# Shaping an antibody interface against YdfZ

The target is the bacterial selenium delivery protein YdfZ: MKIYDRNRNALTPGQRVMIAATGAVDFLKEAHTDNLTPYQAEHEKCVLLANSREQYAPIELIRLG

The starting antibody Fv is: VH: QVQLVQSGAEVKKPGASVKVSCKASGYTFTSHNIHWVRQAPGQGLEWIGYIFPKSGRTYYNQKFKNRVTMTRDTSTSTAYMELSRLRSEDTAVYYCARVKIDDSGYTSAFDIWGQGTTLTVSS VL: DIQMTQSPSSLSASVGDRVTITCKASQSLSYEGYNPLNWYQQKPGKAPKLLIYAASTLQSGVPSRFSGSGSGTDFTLTISPVQAEDFATYYCQQMLSSRGTFGAGTKLELK

Predicted structure:
Amino acid sequence: MKIYDRNRNALTPGQRVMIAATGAVDFLKEAHTDNLTPYQAEHEKCVLLANSREQYAPIELIRLG
Amino acid sequence: QVQLVQSGAEVKKPGASVKVSCKASGYTFTSHNIHWVRQAPGQGLEWIGYIFPKSGRTYYNQKFKNRVTMTRDTSTSTAYMELSRLRSEDTAVYYCARVKIDDSGYTSAFDIWGQGTTLTVSS
Amino acid sequence: DIQMTQSPSSLSASVGDRVTITCKASQSLSYEGYNPLNWYQQKPGKAPKLLIYAASTLQSGVPSRFSGSGSGTDFTLTISPVQAEDFATYYCQQMLSSRGTFGAGTKLELK
Repeated sequence: MKIYDRNRNALTPGQRVMIAATGAVDFLKEAHTDNLTPYQAEHEKCVLLANSREQYAPIELIRLG
Repeated sequence: QVQLVQSGAEVKKPGASVKVSCKASGYTFTSHNIHWVRQAPGQGLEWIGYIFPKSGRTYYNQKFKNRVTMTRDTSTSTAYMELSRLRSEDTAVYYCARVKIDDSGYTSAFDIWGQGTTLTVSS
Repeated sequence: DIQMTQSPSSLSASVGDRVTITCKASQSLSYEGYNPLNWYQQKPGKAPKLLIYAASTLQSGVPSRFSGSGSGTDFTLTISPVQAEDFATYYCQQMLSSRGTFGAGTKLELK
């Protein structure tokens, strides 16, 4: 399943991203979208970043690269 | 035949813990999210959370955040839900259910349910 | 959270009747043309059984006397004709989010 940031830019592992609420920069590590609908995958905290212990929803992110 | 078979009824005192099992058969256990839902006597259905068995990823209702743990054992095709620090309000029937998969990718429904596990919490 | 308001809370019917149960969501469930609204039947002492998913798609093995309709916020389950085995409680559920919220239920009783 493809996932998209809040601006509808595609997100893939390794991309540099910003957390929209804080402005913090990180890298997308992986997304866990198995058995989720597109709406659920977009809105649920299913994305792991390289340098954060928290998970994020794709719509909370902005692709930077 | 596709089915989910749950462990038997439990009677507990307040403050104790319970661990309910949900054994899957007849399908690829690791491919379907397993949700847990409870129903207090005479009441409706309340969502607790889910686990994706392949990765073990969980997502919990915040109401239960510090009291619920969902795990699985892929070698036995079994999902588990543990609820700690039990209160009388936790008296309910607990169900596991799997999420249906189809080619659309937009289907999200509980097509197979376990038979339920009755938990009674009383002093 | 998305609230599901189900009505009526109970109704009486005879075998052969046409019955309509409604469910209203606090926000639109439509996403890319799909409406993740499900209907379940539950008999006393038993687990819920899926009848209809995606608002109008009949689950395999469910009799065609069950049908669903609606989109957005307003959804309907129709049973026609009612059979003796249909006396049960019916729940709607939204699954727009994985936190599937259920209606409070509608009990269908023999008149």

Every structure and every change in binding described here is predicted, not measured.

## CDR-H3 and CDR-L1

The first design makes the replacement H:Y106W, where the tyrosine rests against the target's Pro38. (H: and L: mark the antibody's sequentially numbered heavy and light chains; unprefixed residues are the target's.) The predicted interaction is essentially unaffected, so the starting design remains the incumbent. Tryptophan also lies against Pro38, suggesting that either aromatic face suits the proline ring.

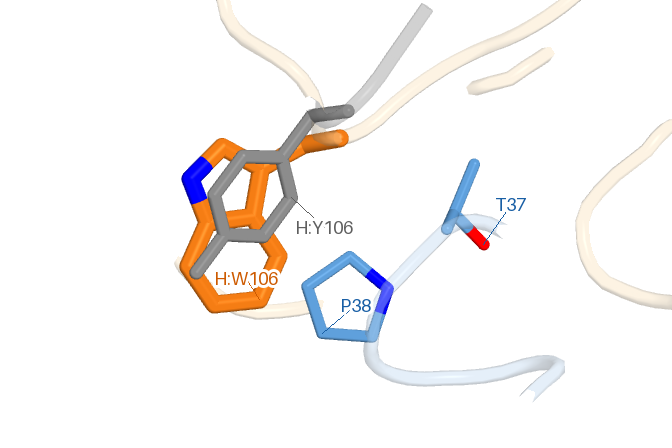
H:Y106W beside Thr37 and Pro38, with the old side chain gray, the new one orange and target residues blue. Here and below, any dashes link polar atoms that lie close in one sampled model; the text counts only contacts that most of the models share.

H:V99Q puts an amide in place of a valine that touches Asn35. The computed verdict is neutral. Glutamine hydrogen-bonds to the Asn35 backbone, but H:Ser108 loses its bond to Gln40, so gains and losses may cancel.

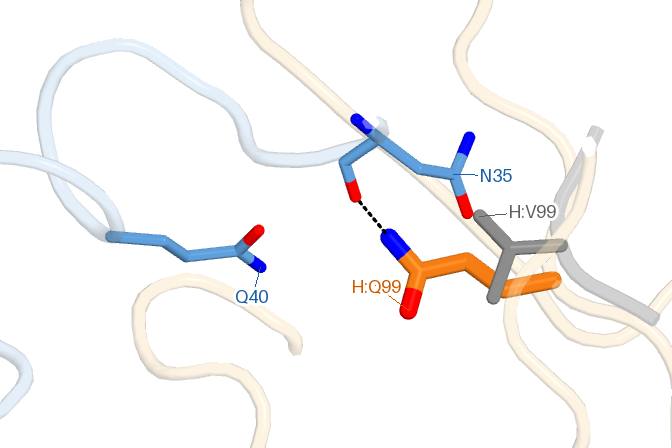
H:V99Q with target residues Asn35 and Gln40.

L:Y31I removes a tyrosine that contacts Pro38 and Tyr39 and hydrogen-bonds to Glu42. Compared with the incumbent, this design shows about the same predicted affinity. Isoleucine only grazes Tyr39, and the contacts do not clearly explain why so much can be given up.

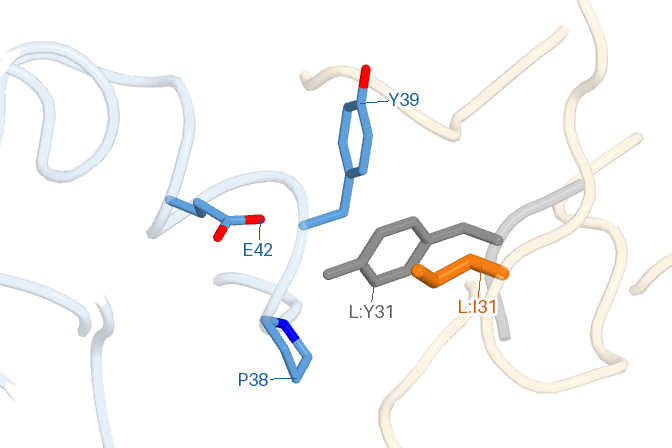
L:Y31I near the target's Pro38, Tyr39 and Glu42.

H:V99A trims the valine lying against Asn35. This binder is expected to hold the target much as the incumbent does. Alanine makes no lasting contact, which suggests the valine contributes little.

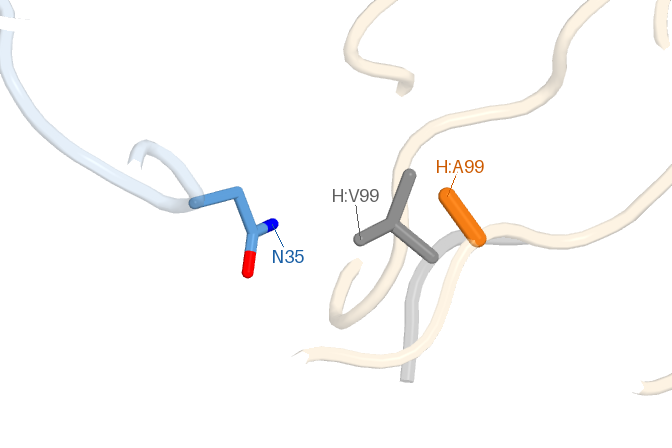
H:V99A beside the target's Asn35.

H:I101F enlarges another side chain touching Asn35. The modelled interaction is about the same. Phenylalanine reaches Leu36 and Thr37 too, but hydrogen bonds from the H:Asn33 backbone to Asn35 and from H:Tyr50 to Glu44 disappear, perhaps offsetting the extra packing.

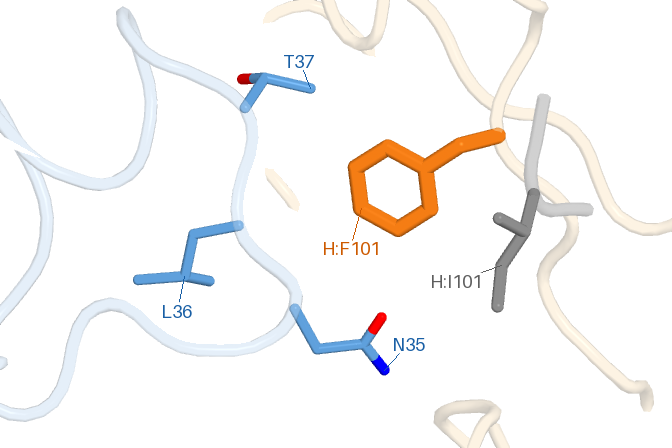
H:I101F with Asn35, Leu36 and Thr37, the old binder laid onto the new pose.

## CDR-H2 near Asp34

H:F52Q exchanges a phenylalanine pressed against Asp34 for glutamine. The computed verdict is a gain, and this design becomes the incumbent. Glutamine hydrogen-bonds to the backbone of His32 and Asp34 and leans on His32. Nearby, H:Asn33 gains a bond to the Asp34 backbone, and H:Ser55 meets His32. An amide probably suits this stretch because it pairs with backbone groups that a phenyl ring cannot satisfy.

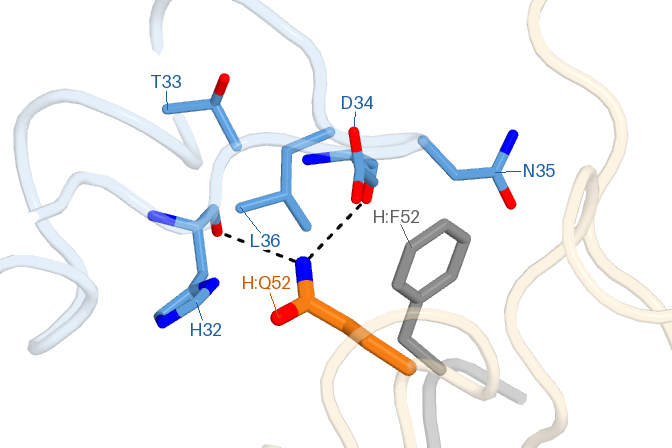
H:F52Q along the target's His32 to Leu36.

## CDR-H3 between Asn35 and Gln40

With H:Gln52 carried forward, H:I101L alters an isoleucine that now only brushes Asn35. Relative to the incumbent, predicted affinity hardly changes. Leucine makes fuller contact with Asn35, but hydrocarbon against a polar amide may be worth little.

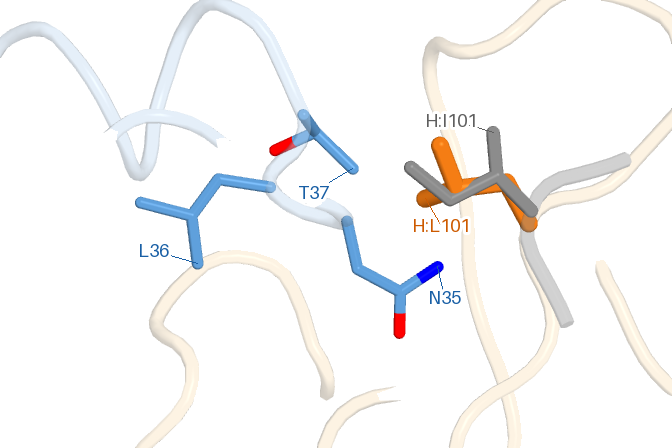
H:I101L with the target's Asn35, Leu36 and Thr37.

H:V99A returns on the new background, where the valine still touches Asn35. The design is predicted to bind about as tightly as the incumbent. Alanine scarcely reaches Asn35, again suggesting a dispensable contact.

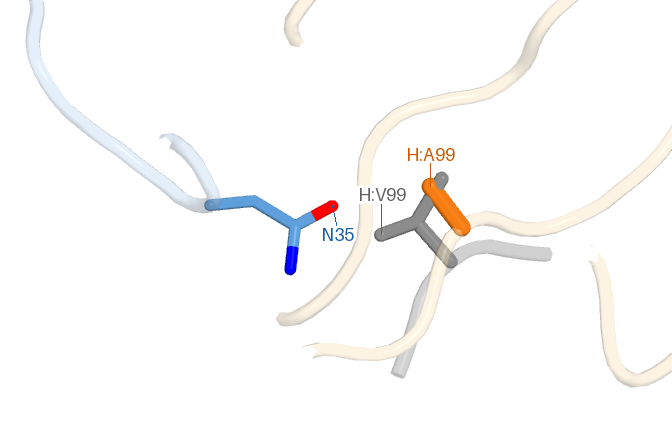
H:V99A and the target's Asn35.

H:S108F puts a large ring where serine lightly contacts Thr37 and Gln40. The predicted interaction suffers, and the replacement is dropped. Phenylalanine settles against Gln40, but H:Tyr50 and H:Tyr59 both lose hold of Glu44. The added bulk may shift the target enough to disturb contacts elsewhere.

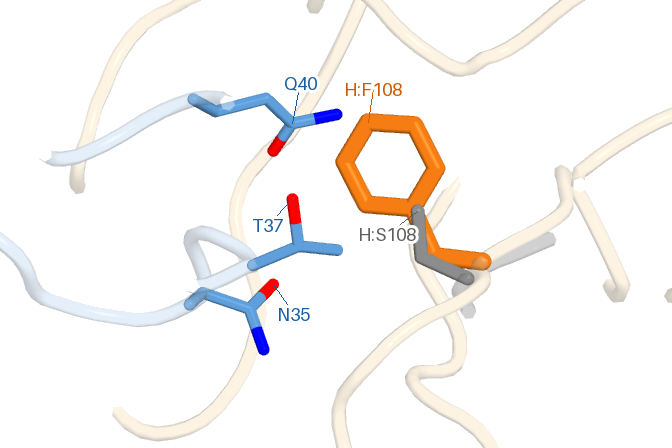
H:S108F among the target's Asn35, Thr37 and Gln40.

## CDR-L3 near Glu44

L:S98F replaces a serine that hydrogen-bonds to Glu44 through both backbone and side chain. The prediction is a gain, making this design the incumbent. Phenylalanine keeps the backbone bond and nestles against Leu36, Gln40 and Glu44.

CDR-H2 adjusts too: H:Thr58 gains a backbone bond to Gln55, H:Tyr59 meets Lys45, H:Arg57 trades Lys45 and Cys46 for Leu48, and H:Tyr50 loses its bond to Glu44. The likely benefit comes from covering the leucine and the carbon stems of its polar neighbours, though the rearrangement may contribute.

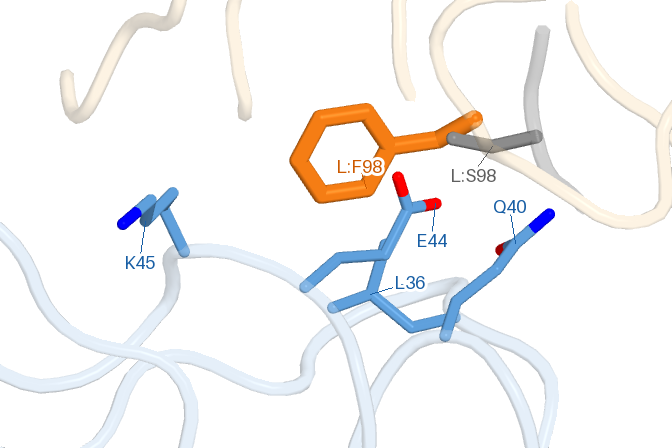
L:S98F with the target's Leu36, Gln40, Glu44 and Lys45.

## CDR-H2 and CDR-H1

H:R57Y changes an arginine lying against His32 and Leu48. Compared with the incumbent, the binder gains predicted affinity, and the replacement is kept. Tyrosine retains both contacts, adds Cys46 and Gln55, and hydrogen-bonds to Gln55 and the Lys45 backbone. H:Ser55 also forms a bond to His32. The rigid ring plausibly fits these strand residues while presenting its hydroxyl to a polar partner.

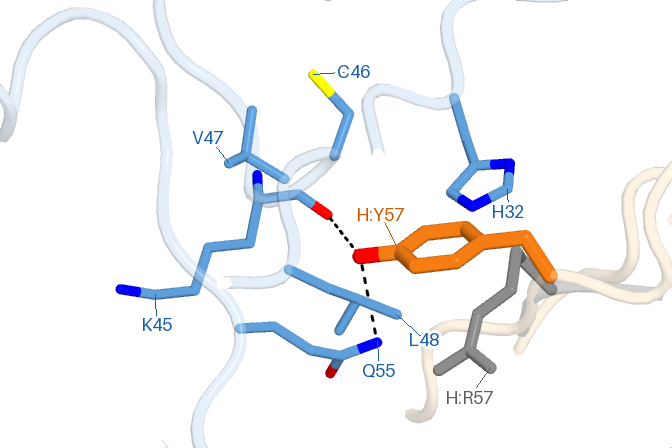
H:R57Y with the target's His32, Lys45 to Leu48, and Gln55.

H:Y57K swaps that tyrosine, with its packing and its bonds to Lys45 and Gln55, for lysine. This design is expected to bind far more loosely, so tyrosine stays. Lysine touches His32 and Leu48 and forms a salt bridge with Glu30, but gives up Lys45, Cys46 and Gln55. As with arginine, a flexible cation seems a poor substitute for the ring, even with a charged partner.

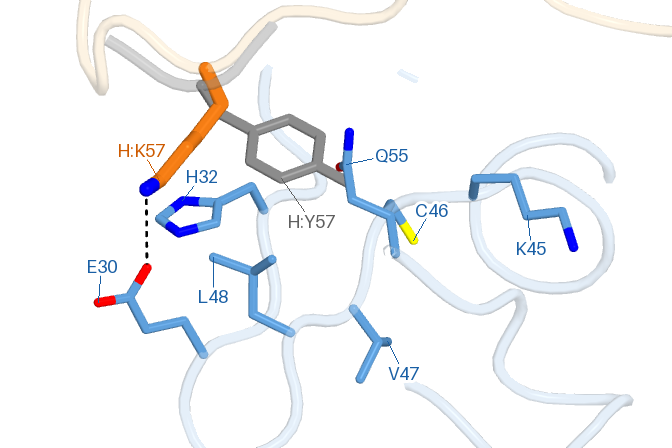
H:Y57K with the target's Glu30, His32, Lys45 to Leu48, and Gln55.

H:N33L replaces an asparagine that hydrogen-bonds to the Asp34 backbone, touches Asn35 and bonds to it through its own backbone. The modelled interaction weakens, and the incumbent stands. Leucine preserves both Asn35 contacts but cannot make the Asp34 bond, while H:Tyr50 and H:Gln52 lose packing with Leu36 and Asp34, respectively. Since the side chains are similar in size, the missing amide is the likely cause.

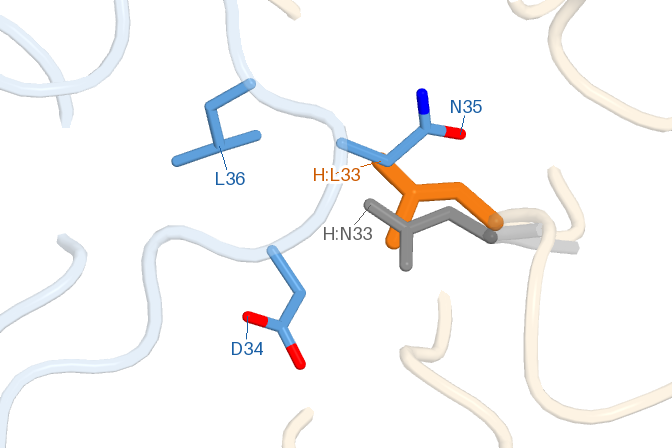
H:N33L beside the target's Asp34, Asn35 and Leu36.

## CDR-L3 and the heavy-chain loops

L:S97T adds a methyl group to a serine that hydrogen-bonds to Glu44. The computed result is neutral, so serine stays. Threonine rests against Glu44 without the bond, apparently an even trade.

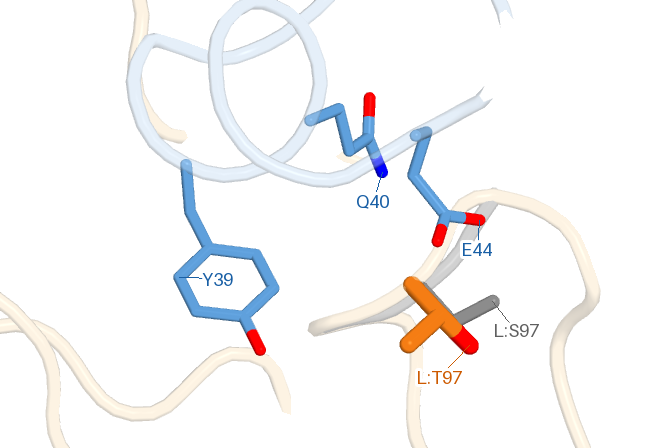
L:S97T near the target's Tyr39, Gln40 and Glu44.

H:V99T exchanges the valine against Asn35 for a polar residue of similar shape. Predicted affinity is level with the incumbent's, and valine remains. Threonine has no consistent contact, hydrogen bonds around Asn35 reshuffle, and H:Lys65 gains a salt bridge with Glu54. As with alanine and glutamine, this side chain seems to matter little.

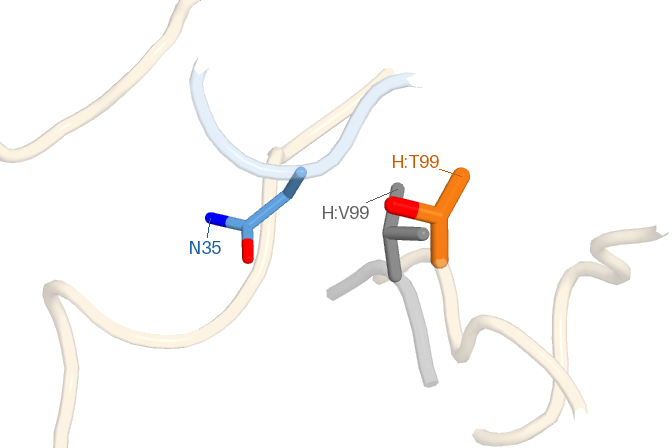
H:V99T next to the target's Asn35.

L:F98S restores the original serine, removing the ring from Leu36, Gln40 and Glu44. The design is predicted to bind more loosely, so phenylalanine is retained. Serine hydrogen-bonds to Glu44 again, but the ring's packing is gone, as is a salt bridge from L:Arg99 to Glu44. This supports the idea that covering the patch is worth more than serine's bonds.

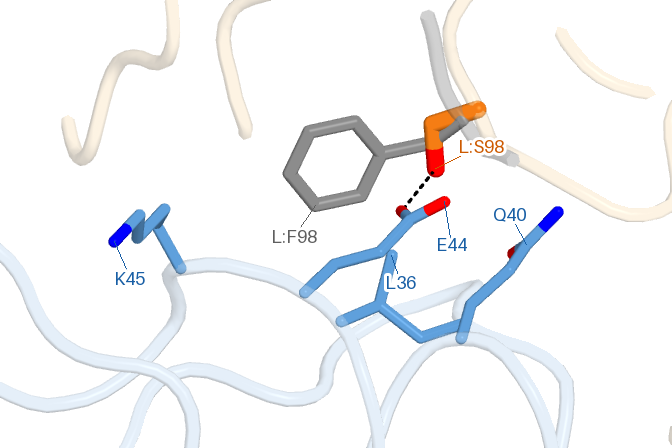
L:F98S with the target's Leu36, Gln40, Glu44 and Lys45.

L:S97H puts an imidazole in place of the serine bonded to Glu44. The computed interaction is largely unaffected, and the incumbent holds. Histidine contacts Tyr39 and Glu44, and L:Arg99 adds a backbone bond to Glu44. As with threonine, other contacts appear to compensate for serine's bond.

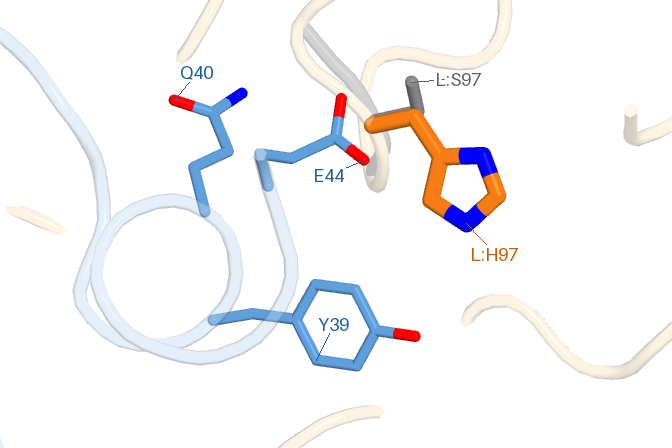
L:S97H beside the target's Tyr39, Gln40 and Glu44.

H:Y59H shrinks a ring that lies against Lys45 and Gln55. The predicted verdict is neutral, and the replacement is not kept. Histidine holds on to Lys45 and hydrogen-bonds to Gln55, which may balance the lost packing.

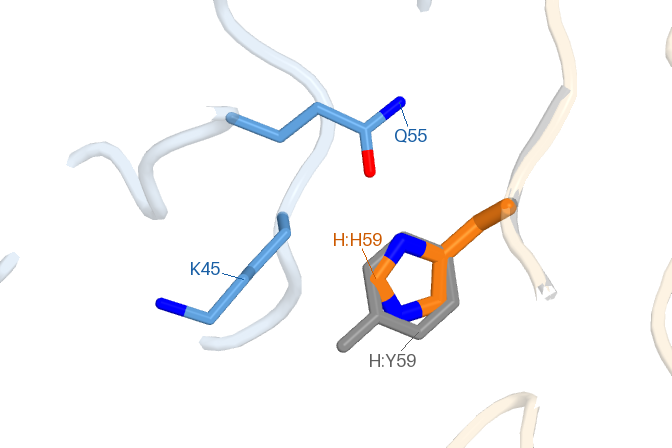
H:Y59H with the target's Lys45 and Gln55.

## The whole interface

The best design overall carries H:F52Q, H:R57Y and L:S98F, and is predicted to bind far better than the start, with a confidently modelled interface.

Its sequence is: VH: QVQLVQSGAEVKKPGASVKVSCKASGYTFTSHNIHWVRQAPGQGLEWIGYIQPKSGYTYYNQKFKNRVTMTRDTSTSTAYMELSRLRSEDTAVYYCARVKIDDSGYTSAFDIWGQGTTLTVSS VL: DIQMTQSPSSLSASVGDRVTITCKASQSLSYEGYNPLNWYQQKPGKAPKLLIYAASTLQSGVPSRFSGSGSGTDFTLTISPVQAEDFATYYCQQMLSFRGTFGAGTKLELK

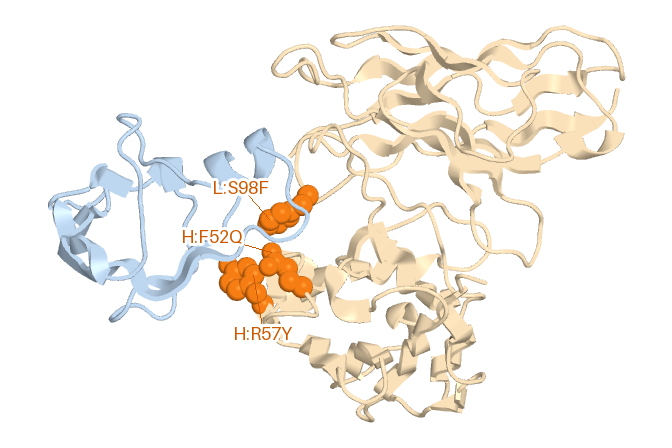
The final complex, with the target pale blue, the binder pale orange and side chains that differ from the start as orange spheres.

The predictions favor amides at H:52 and H:33, where they can hydrogen-bond to the target's backbone around His32 and Asp34. They also favor two aromatic residues: tyrosine at H:57, spanning His32, Cys46, Leu48 and Gln55 while bonding to the Lys45 backbone, and phenylalanine at L:98, covering Leu36, Gln40 and Glu44.

Positions H:59, H:99, H:101, H:106, L:31 and L:97 touch the target but tolerate the replacements tried, so a new contact alone does not ensure tighter predicted binding. The choices to avoid, by these predictions, are phenylalanine at H:52 or H:108, leucine at H:33, serine at L:98 and, above all, a flexible positive side chain in place of the tyrosine at H:57.